Side-chain swaps in a minibinder against a Paenibacillus DUF4912 protein

The target was a DUF4912 domain-containing protein from Paenibacillus.

Target sequence: MRSIPTSGFELPDRYEKDLLHLMVRDAHTLFVYWEVGNRKRWLCSQHFECDWGVLPKVLRVYDVTGVYFNGNNAHRHFDIETTPEADRWYIHGVSADTVWTVDFGVYTIRRQFVPLLRSGAVHTPRDSAAPWGAPLQPTVPEAQEPGKTPARIRPYDFENFSAYHSWMK

Starting binder sequence: GYVGEVTRFDYDTGTRYTLRVDEDNNYELEVRYADGSSETYFYAIEADDDDEVVDLETLTEDLELLLIMLKIKDQ

In silico complex, binder last:
Amino acid sequence: MRSIPTSGFELPDRYEKDLLHLMVRDAHTLFVYWEVGNRKRWLCSQHFECDWGVLPKVLRVYDVTGVYFNGNNAHRHFDIETTPEADRWYIHGVSADTVWTVDFGVYTIRRQFVPLLRSGAVHTPRDSAAPWGAPLQPTVPEAQEPGKTPARIRPYDFENFSAYHSWMK
Amino acid sequence: GYVGEVTRFDYDTGTRYTLRVDEDNNYELEVRYADGSSETYFYAIEADDDDEVVDLETLTEDLELLLIMLKIKDQ
């Protein structure tokens, strides 16, 4: 939407590198794809004084059926530790007819989960007598938000914060 | 000197968090507690590319990430 300045400023941009897309493959399988921008990696690495590559990469999968998810009110969750270089994953063994949301993040060396990206919610279909086991329906059109807004961590600890800024540049 | 800052104030604890950026894109995070004491954290973000300017939206996003990481570290 913001108009791109003419040629001198094509910013192939950091904003497009923070995303987490969650999709339903079937009643019991999800698929997730993500990208983590260099800025998050660097801040995380400096804050915890640990190389990004050393921090375990984690998908936290939340059952948020029937609730407006605030980061802390899922019915249950489970963690999947991915390989360090993964940028996509099939999540097997989820319940049918359930609403799921996923965070991507890291464990600290003290095994605390640091959420970095959050997906939208998806609803797995009911188990029916039929026809599931099919490959992922192409939802490229569902992503008719190409380059969409990066998923952002929504820590509810910030509900009681106010915000101020000063900019001199 | 710094060229910009964003602040979040936590009404539950009285804590003020201010993230400042200087002209070299270095960050200073000041945590000022209700009793008047403070702590300061420094993050040096080397610009690989000299054209990357930290704008207000970026500084705000970075403060929010740092707040998440601070709260988790204290858990």

All structures and outcomes described here were predicted by a model, and none was measured in an experiment.

Round 1 made the swaps V3I/V6M/E46G in the starting binder, and predicted binding stayed about the same. On the binder's first strand, I3 kept the backbone hydrogen bond to target M168 but lost the contacts V3 had made with K169. Binder M6 gained packing against target H165, while position 46 only grazed target W42 with or without a side chain. The starting design remained the running best.

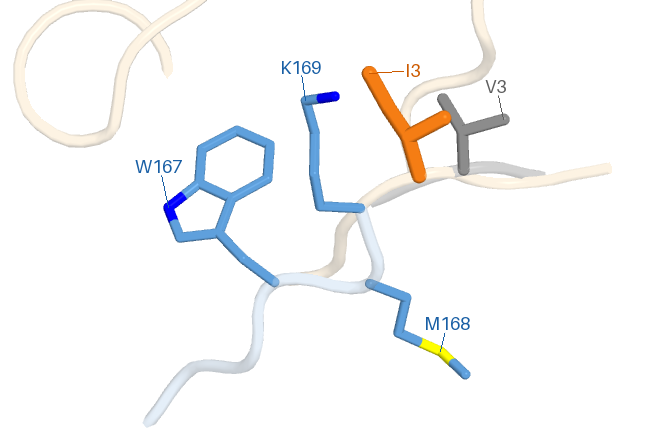
V3I beside target W167, M168 and K169, with the old side chain in gray, the new one in orange and target residues in blue. Only one of the repeated predictions is pictured each time, with dashes for its possible hydrogen bonds; the text counts only contacts that most of the models share.

Round 2 tried Y11E/E61L, which brought neither a predicted gain nor a loss and was not kept. Binder E11 no longer lay against target F161, but it preserved the hydrogen bonds to N160 and S162. In the binder's helix, the uncharged L61 gave up a salt bridge to target R152. Neither the ring nor that charge pair appeared essential.

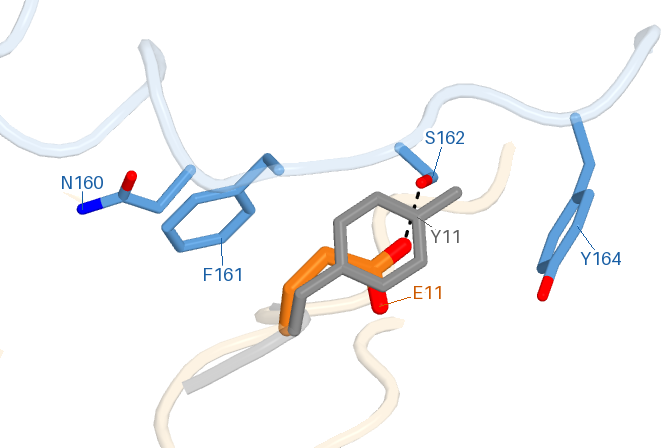
Y11E with target N160, F161, S162 and Y164.

In round 3, E52N/M69Q was predicted to weaken binding and was dropped. Binder M69 had reached from the helix into a largely nonpolar patch formed by target L43, C44, H47 and F48. Glutamine stayed against H47 and F48 and reached V114, but lost L43 and C44. Its polar amide probably suited this patch less well than methionine did, although the loop swap E52N, which only brushed target R39, was not tested separately.

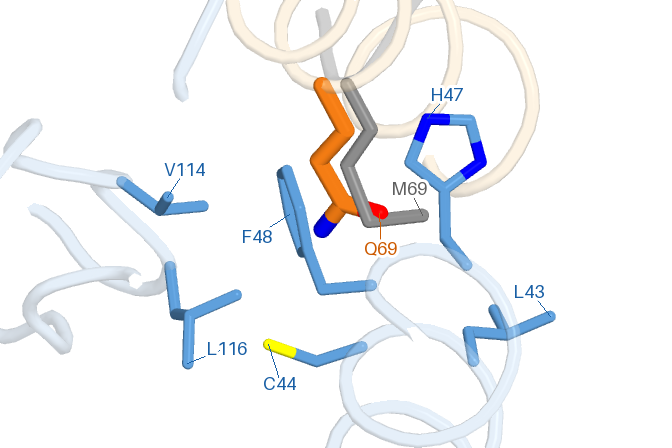
M69Q among target L43, C44, H47, F48 and V114.

Round 4 introduced D55N/L56F, and the calculation showed no real preference. Binder L56 had rested on target H165 and W167, whereas the larger phenylalanine met F161 and Y164. Binder position 55 stayed peripheral, and binder Y11 lost its backbone bond to target N160. One set of ring contacts seemed to have replaced another, and the running best stood.

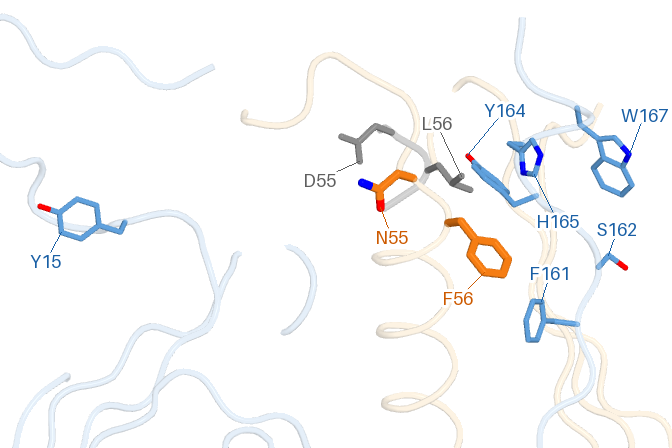
L56F and D55N near target F161, Y164, H165 and W167.

With G4Q/I72V in round 5, the modelled interface improved. Binder V72 touched the same target residues as the larger isoleucine, Q112 and V114, and binder Q4 merely skimmed target S166. Elsewhere, a salt bridge appeared between binder E61 and target R39. The contacts at the swapped positions did not explain the gain, and both swaps went into the new running best.

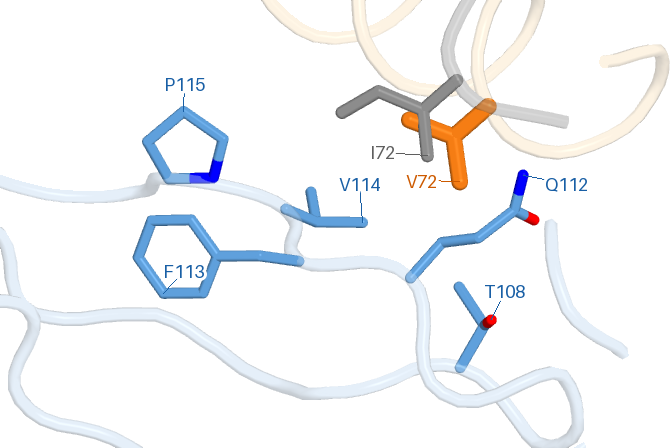
I72V next to target Q112, F113, V114 and P115.

Round 6, V6M/K73Q, was predicted to strengthen binding and was carried forward. The longer M6 side chain reached target H165. Near the end of the binder's helix, K73 had bonded to the backbone of target H47; the neutral Q73 also bonded to H47 and settled against F48. New hydrogen bonds joined binder Q4 to target H165 and binder Y27 to target R39. V6M had brought no net gain with different partners in round 1, which hinted at a role for K73Q without isolating it.

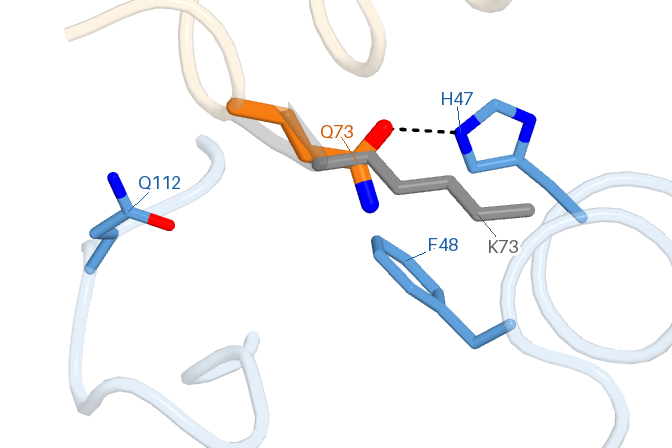
K73Q with target H47, F48 and Q112.

Round 7 combined L66S/I68V and produced a large predicted loss. The model could no longer place the binder reliably, so there were no new contacts to read. In the running best, binder I68 lay against target P115 and Y156, while binder L66 scarcely reached target L43. Shortening I68 may have loosened that packing, and a small polar serine at 66 may have destabilized the helix or the binder's own core. Both swaps were discarded.

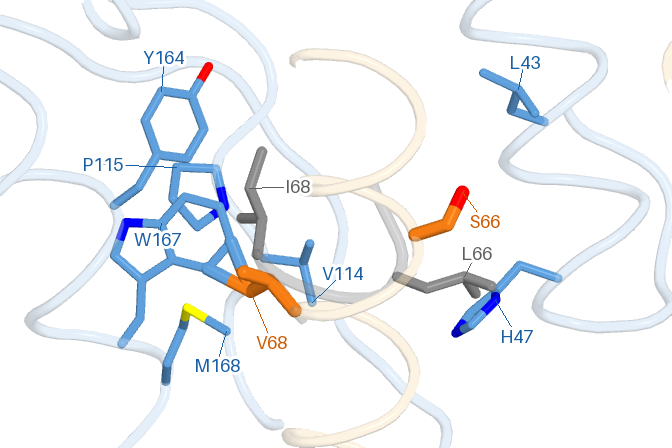
I68V and L66S with target L43, H47, V114 and P115.

Predicted binding held level in round 8 with Q4F/E46L. Binder F4 spread across target H165, S166 and W167, but could not make the glutamine's hydrogen bond to H165. Binder L46 leaned on target W42, as the glutamate had. The extra nonpolar surface brought no net benefit, and the pair was set aside.

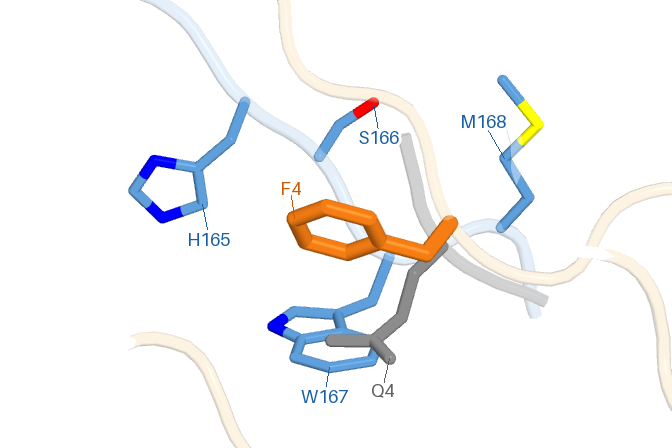
Q4F alongside target H165, S166, W167 and M168.

Round 9 tested D51L/E64M, which was strongly disfavored by the calculation and left no dependable bound arrangement. On the binder's helix, E64 had formed a salt bridge with target R154 and touched F158, and methionine could not supply that charge. Binder D51 had no consistent target contact, but a leucine there could have disturbed its loop. Either swap might have been responsible, and neither was kept.

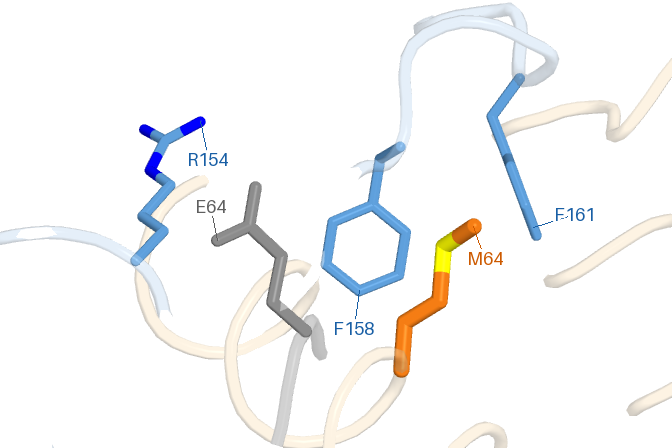
E64M laid onto the earlier design's pose, near target R154, F158 and F161.

In round 10, D10S/F42Y left the modelled interface about as good as before. Binder S10 stayed against target F161 and added a hydrogen bond to E159, an acidic residue that aspartate would tend to repel. Meanwhile binder Q4 lost its bond to target H165, and binder position 42 remained at the fringe near target Q46. The running best was unchanged.

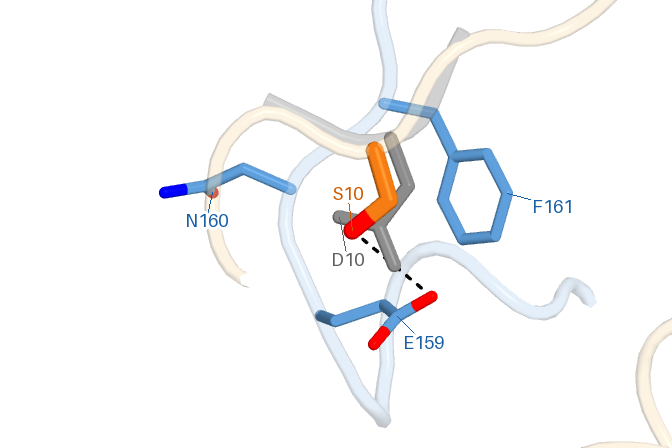
D10S beside target E159, N160 and F161.

Round 11 brought A44E/K71R/Q75L, and the modelled interface deteriorated. Binder E44 still bonded to target Q46, now also to W42, through backbone hydrogen bonds, and binder R71 lay on target Y156 as the lysine had. At the binder's C-terminus, L75 lost the hydrogen bond to target Q112. The links from binder Q4 to target H165 and from binder E64 to target R154 also disappeared. These polar losses may explain the result, but they could not be assigned to one swap, and all three were dropped.

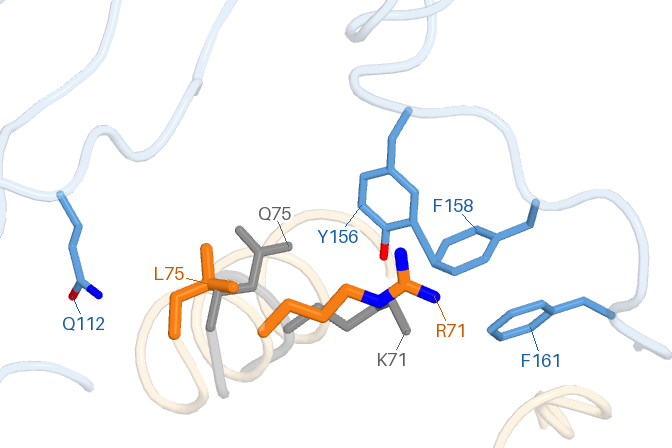
K71R and Q75L with target Q112, Y156, F158 and F161.

Round 12, R8Y/V21L/I45T, was predicted to boost binding and became the running best. On the binder's first strand, R8 had touched target F161 and A163, whereas Y8 lay against both F158 and F161. Binder L21 made no lasting target contact, and binder T45 gave up the isoleucine's packing on target L43. At the same time, binder Y27 and Y43 gained contact with target W42, and binder Y11 bonded to target S162. Better packing among aromatic rings was a plausible cause, though the credit belonged to the three swaps together.

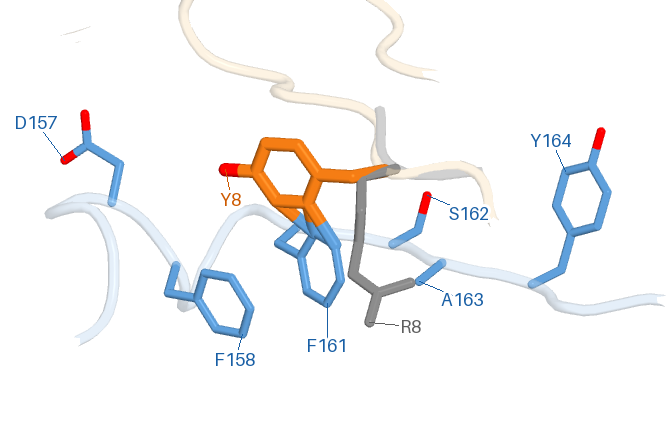
R8Y near target F158, F161 and A163.

Y8L/M69R followed in round 13 and was predicted to diminish binding sharply. No trustworthy placement of the binder emerged, and the variant was rejected. It removed the ring that had met target F158 and F161, and it put a charge where binder M69 had nestled among target L43, C44, H47 and F48. Together with round 3, this suggested that position 69 needed a nonpolar side chain, although each round included another swap.

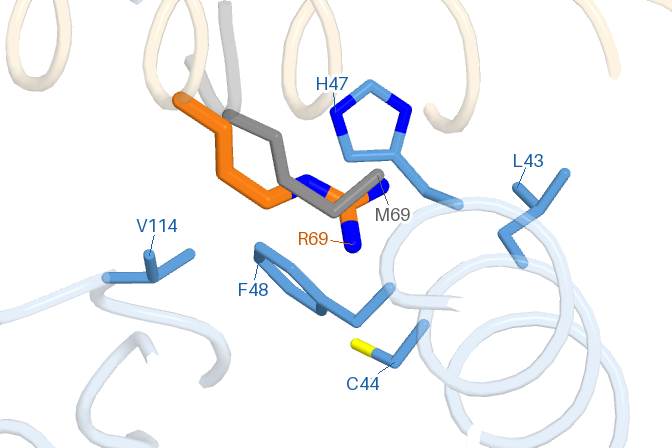
M69R superimposed on the earlier design's pose, among target L43, C44, H47, F48 and V114.

Round 14 made the swaps Y2L/E5D/A44R, for a predicted loss. Binder Y2 and E5 had both rested against target M168, and their replacements largely let go of it. D5 also lacked the backbone pairing with target S166, while binder R44 retained the backbone hydrogen bonds to target W42 and Q46. The start of the binder's first strand appeared to have loosened from the target, and the running best stayed in place.

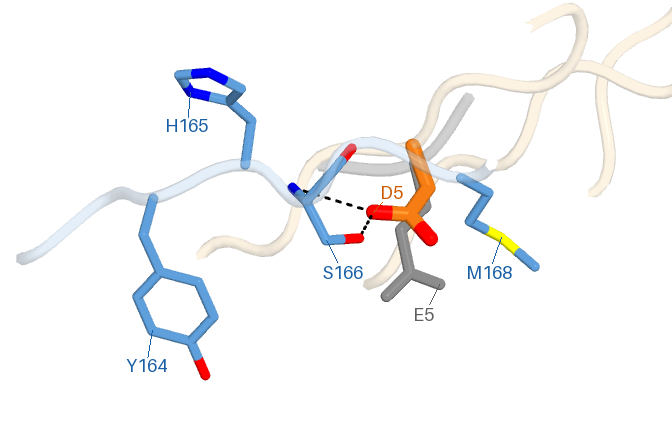
E5D with target Y164, H165, S166 and M168.

The calculation was indifferent to E5A/R16Q/A44L in round 15, so these swaps were not adopted. Even alanine at binder position 5 preserved the pairing with target S166 and the contact with M168. Binder L44 kept the bonds to target W42 and Q46, and binder position 16 had little contact to lose. Positions 5 and 44 seemed to work mainly through backbone bonds, which very different side chains could support.

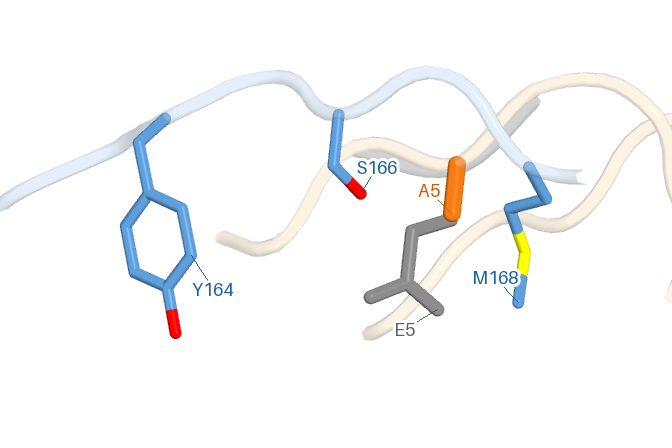
E5A beside target Y164, S166 and M168.

Round 16 paired E5D/F9H, with no appreciable change in predicted binding. This time binder D5 held the backbone pairing with target S166 and added another hydrogen bond to it, so aspartate alone was unlikely to explain the loss in round 14. Binder H9 kept its backbone bond to target S162 and touched Y164. The running best was retained.

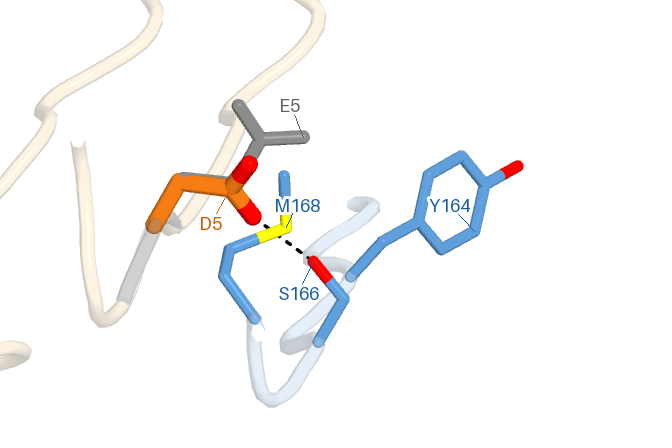
E5D next to target Y164, S166 and M168.

In round 17, F9H/E52M came out about even with the running best in the calculation and was not taken up. Histidine again maintained the backbone bond from binder position 9 to target S162. Binder E52 had by now formed a salt bridge with target R39, and M52 packed against that arginine instead, which may have compensated for the missing charge.

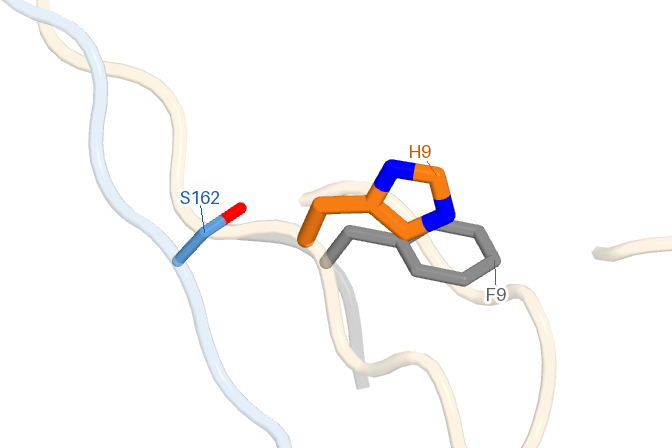
F9H with target S162.

Round 18 tried Q4E/Y8E, which was predicted to leave binding much as it was, and neither swap was kept. Binder E4 reproduced the glutamine's hydrogen bond to target H165 and its contact with W167. Binder E8 left target F158 and F161 for A163, while new hydrogen bonds linked binder E5 to target S166 and binder Q73 to target R110. The ring at position 8 thus looked dispensable here, a reason not to credit it alone for round 12 or blame its removal for round 13.

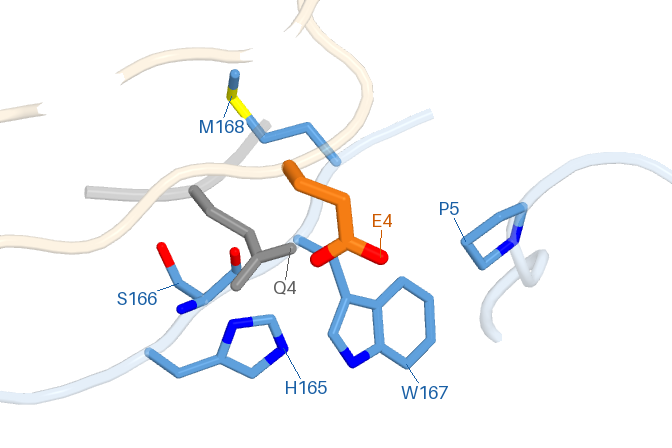
Q4E near target H165, S166, W167 and M168.

The best design overall was the one from round 12, carrying G4Q/V6M/R8Y/V21L/I45T/I72V/K73Q. It showed a large predicted gain over the start, and its interface was modelled with confidence.

Final binder sequence: GYVQEMTYFDYDTGTRYTLRLDEDNNYELEVRYADGSSETYFYATEADDDDEVVDLETLTEDLELLLIMLKVQDQ

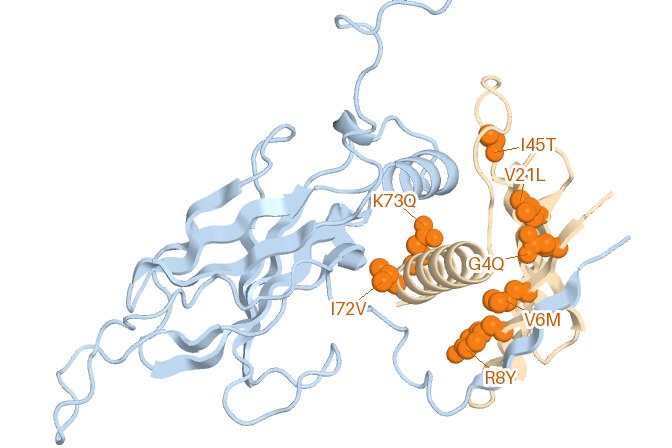
The whole final complex, with the target in pale blue, the binder in pale orange and the side chains that differ from the start as orange spheres.

Taken together, the predictions favored a binder that paired a strand with target residues N160 to M168, using backbone hydrogen bonds from binder positions 3, 5, 7, 9 and 11. Side chains at several of these positions could vary as long as the pairing survived. The favored strand also had Y2 against target M168, a hydrogen-bonding residue at 4 and methionine at 6 beside target H165, and tyrosine at 8, though positions 4 and 8 accepted alternatives. Away from that strand, binder Y27, Y41 and Y43 covered the target helix around W42, L43 and H47.

On the binder's helix, the predictions favored nonpolar side chains at the center: L65 against target L43 and L116, I68 against target P115, M69 in the patch around target C44 and F48, and V72 against target V114. Polar partners surrounded them, with binder D62 and E64 facing target R39 and R152, and binder Q73 and Q75 bonding to target H47 and Q112. The changes to avoid, each seen only alongside other swaps, were a polar or charged residue at 69, smaller side chains at 66 and 68, nonpolar replacements for the acids at 51 and 64, and swaps that loosened either end of the binder from the target.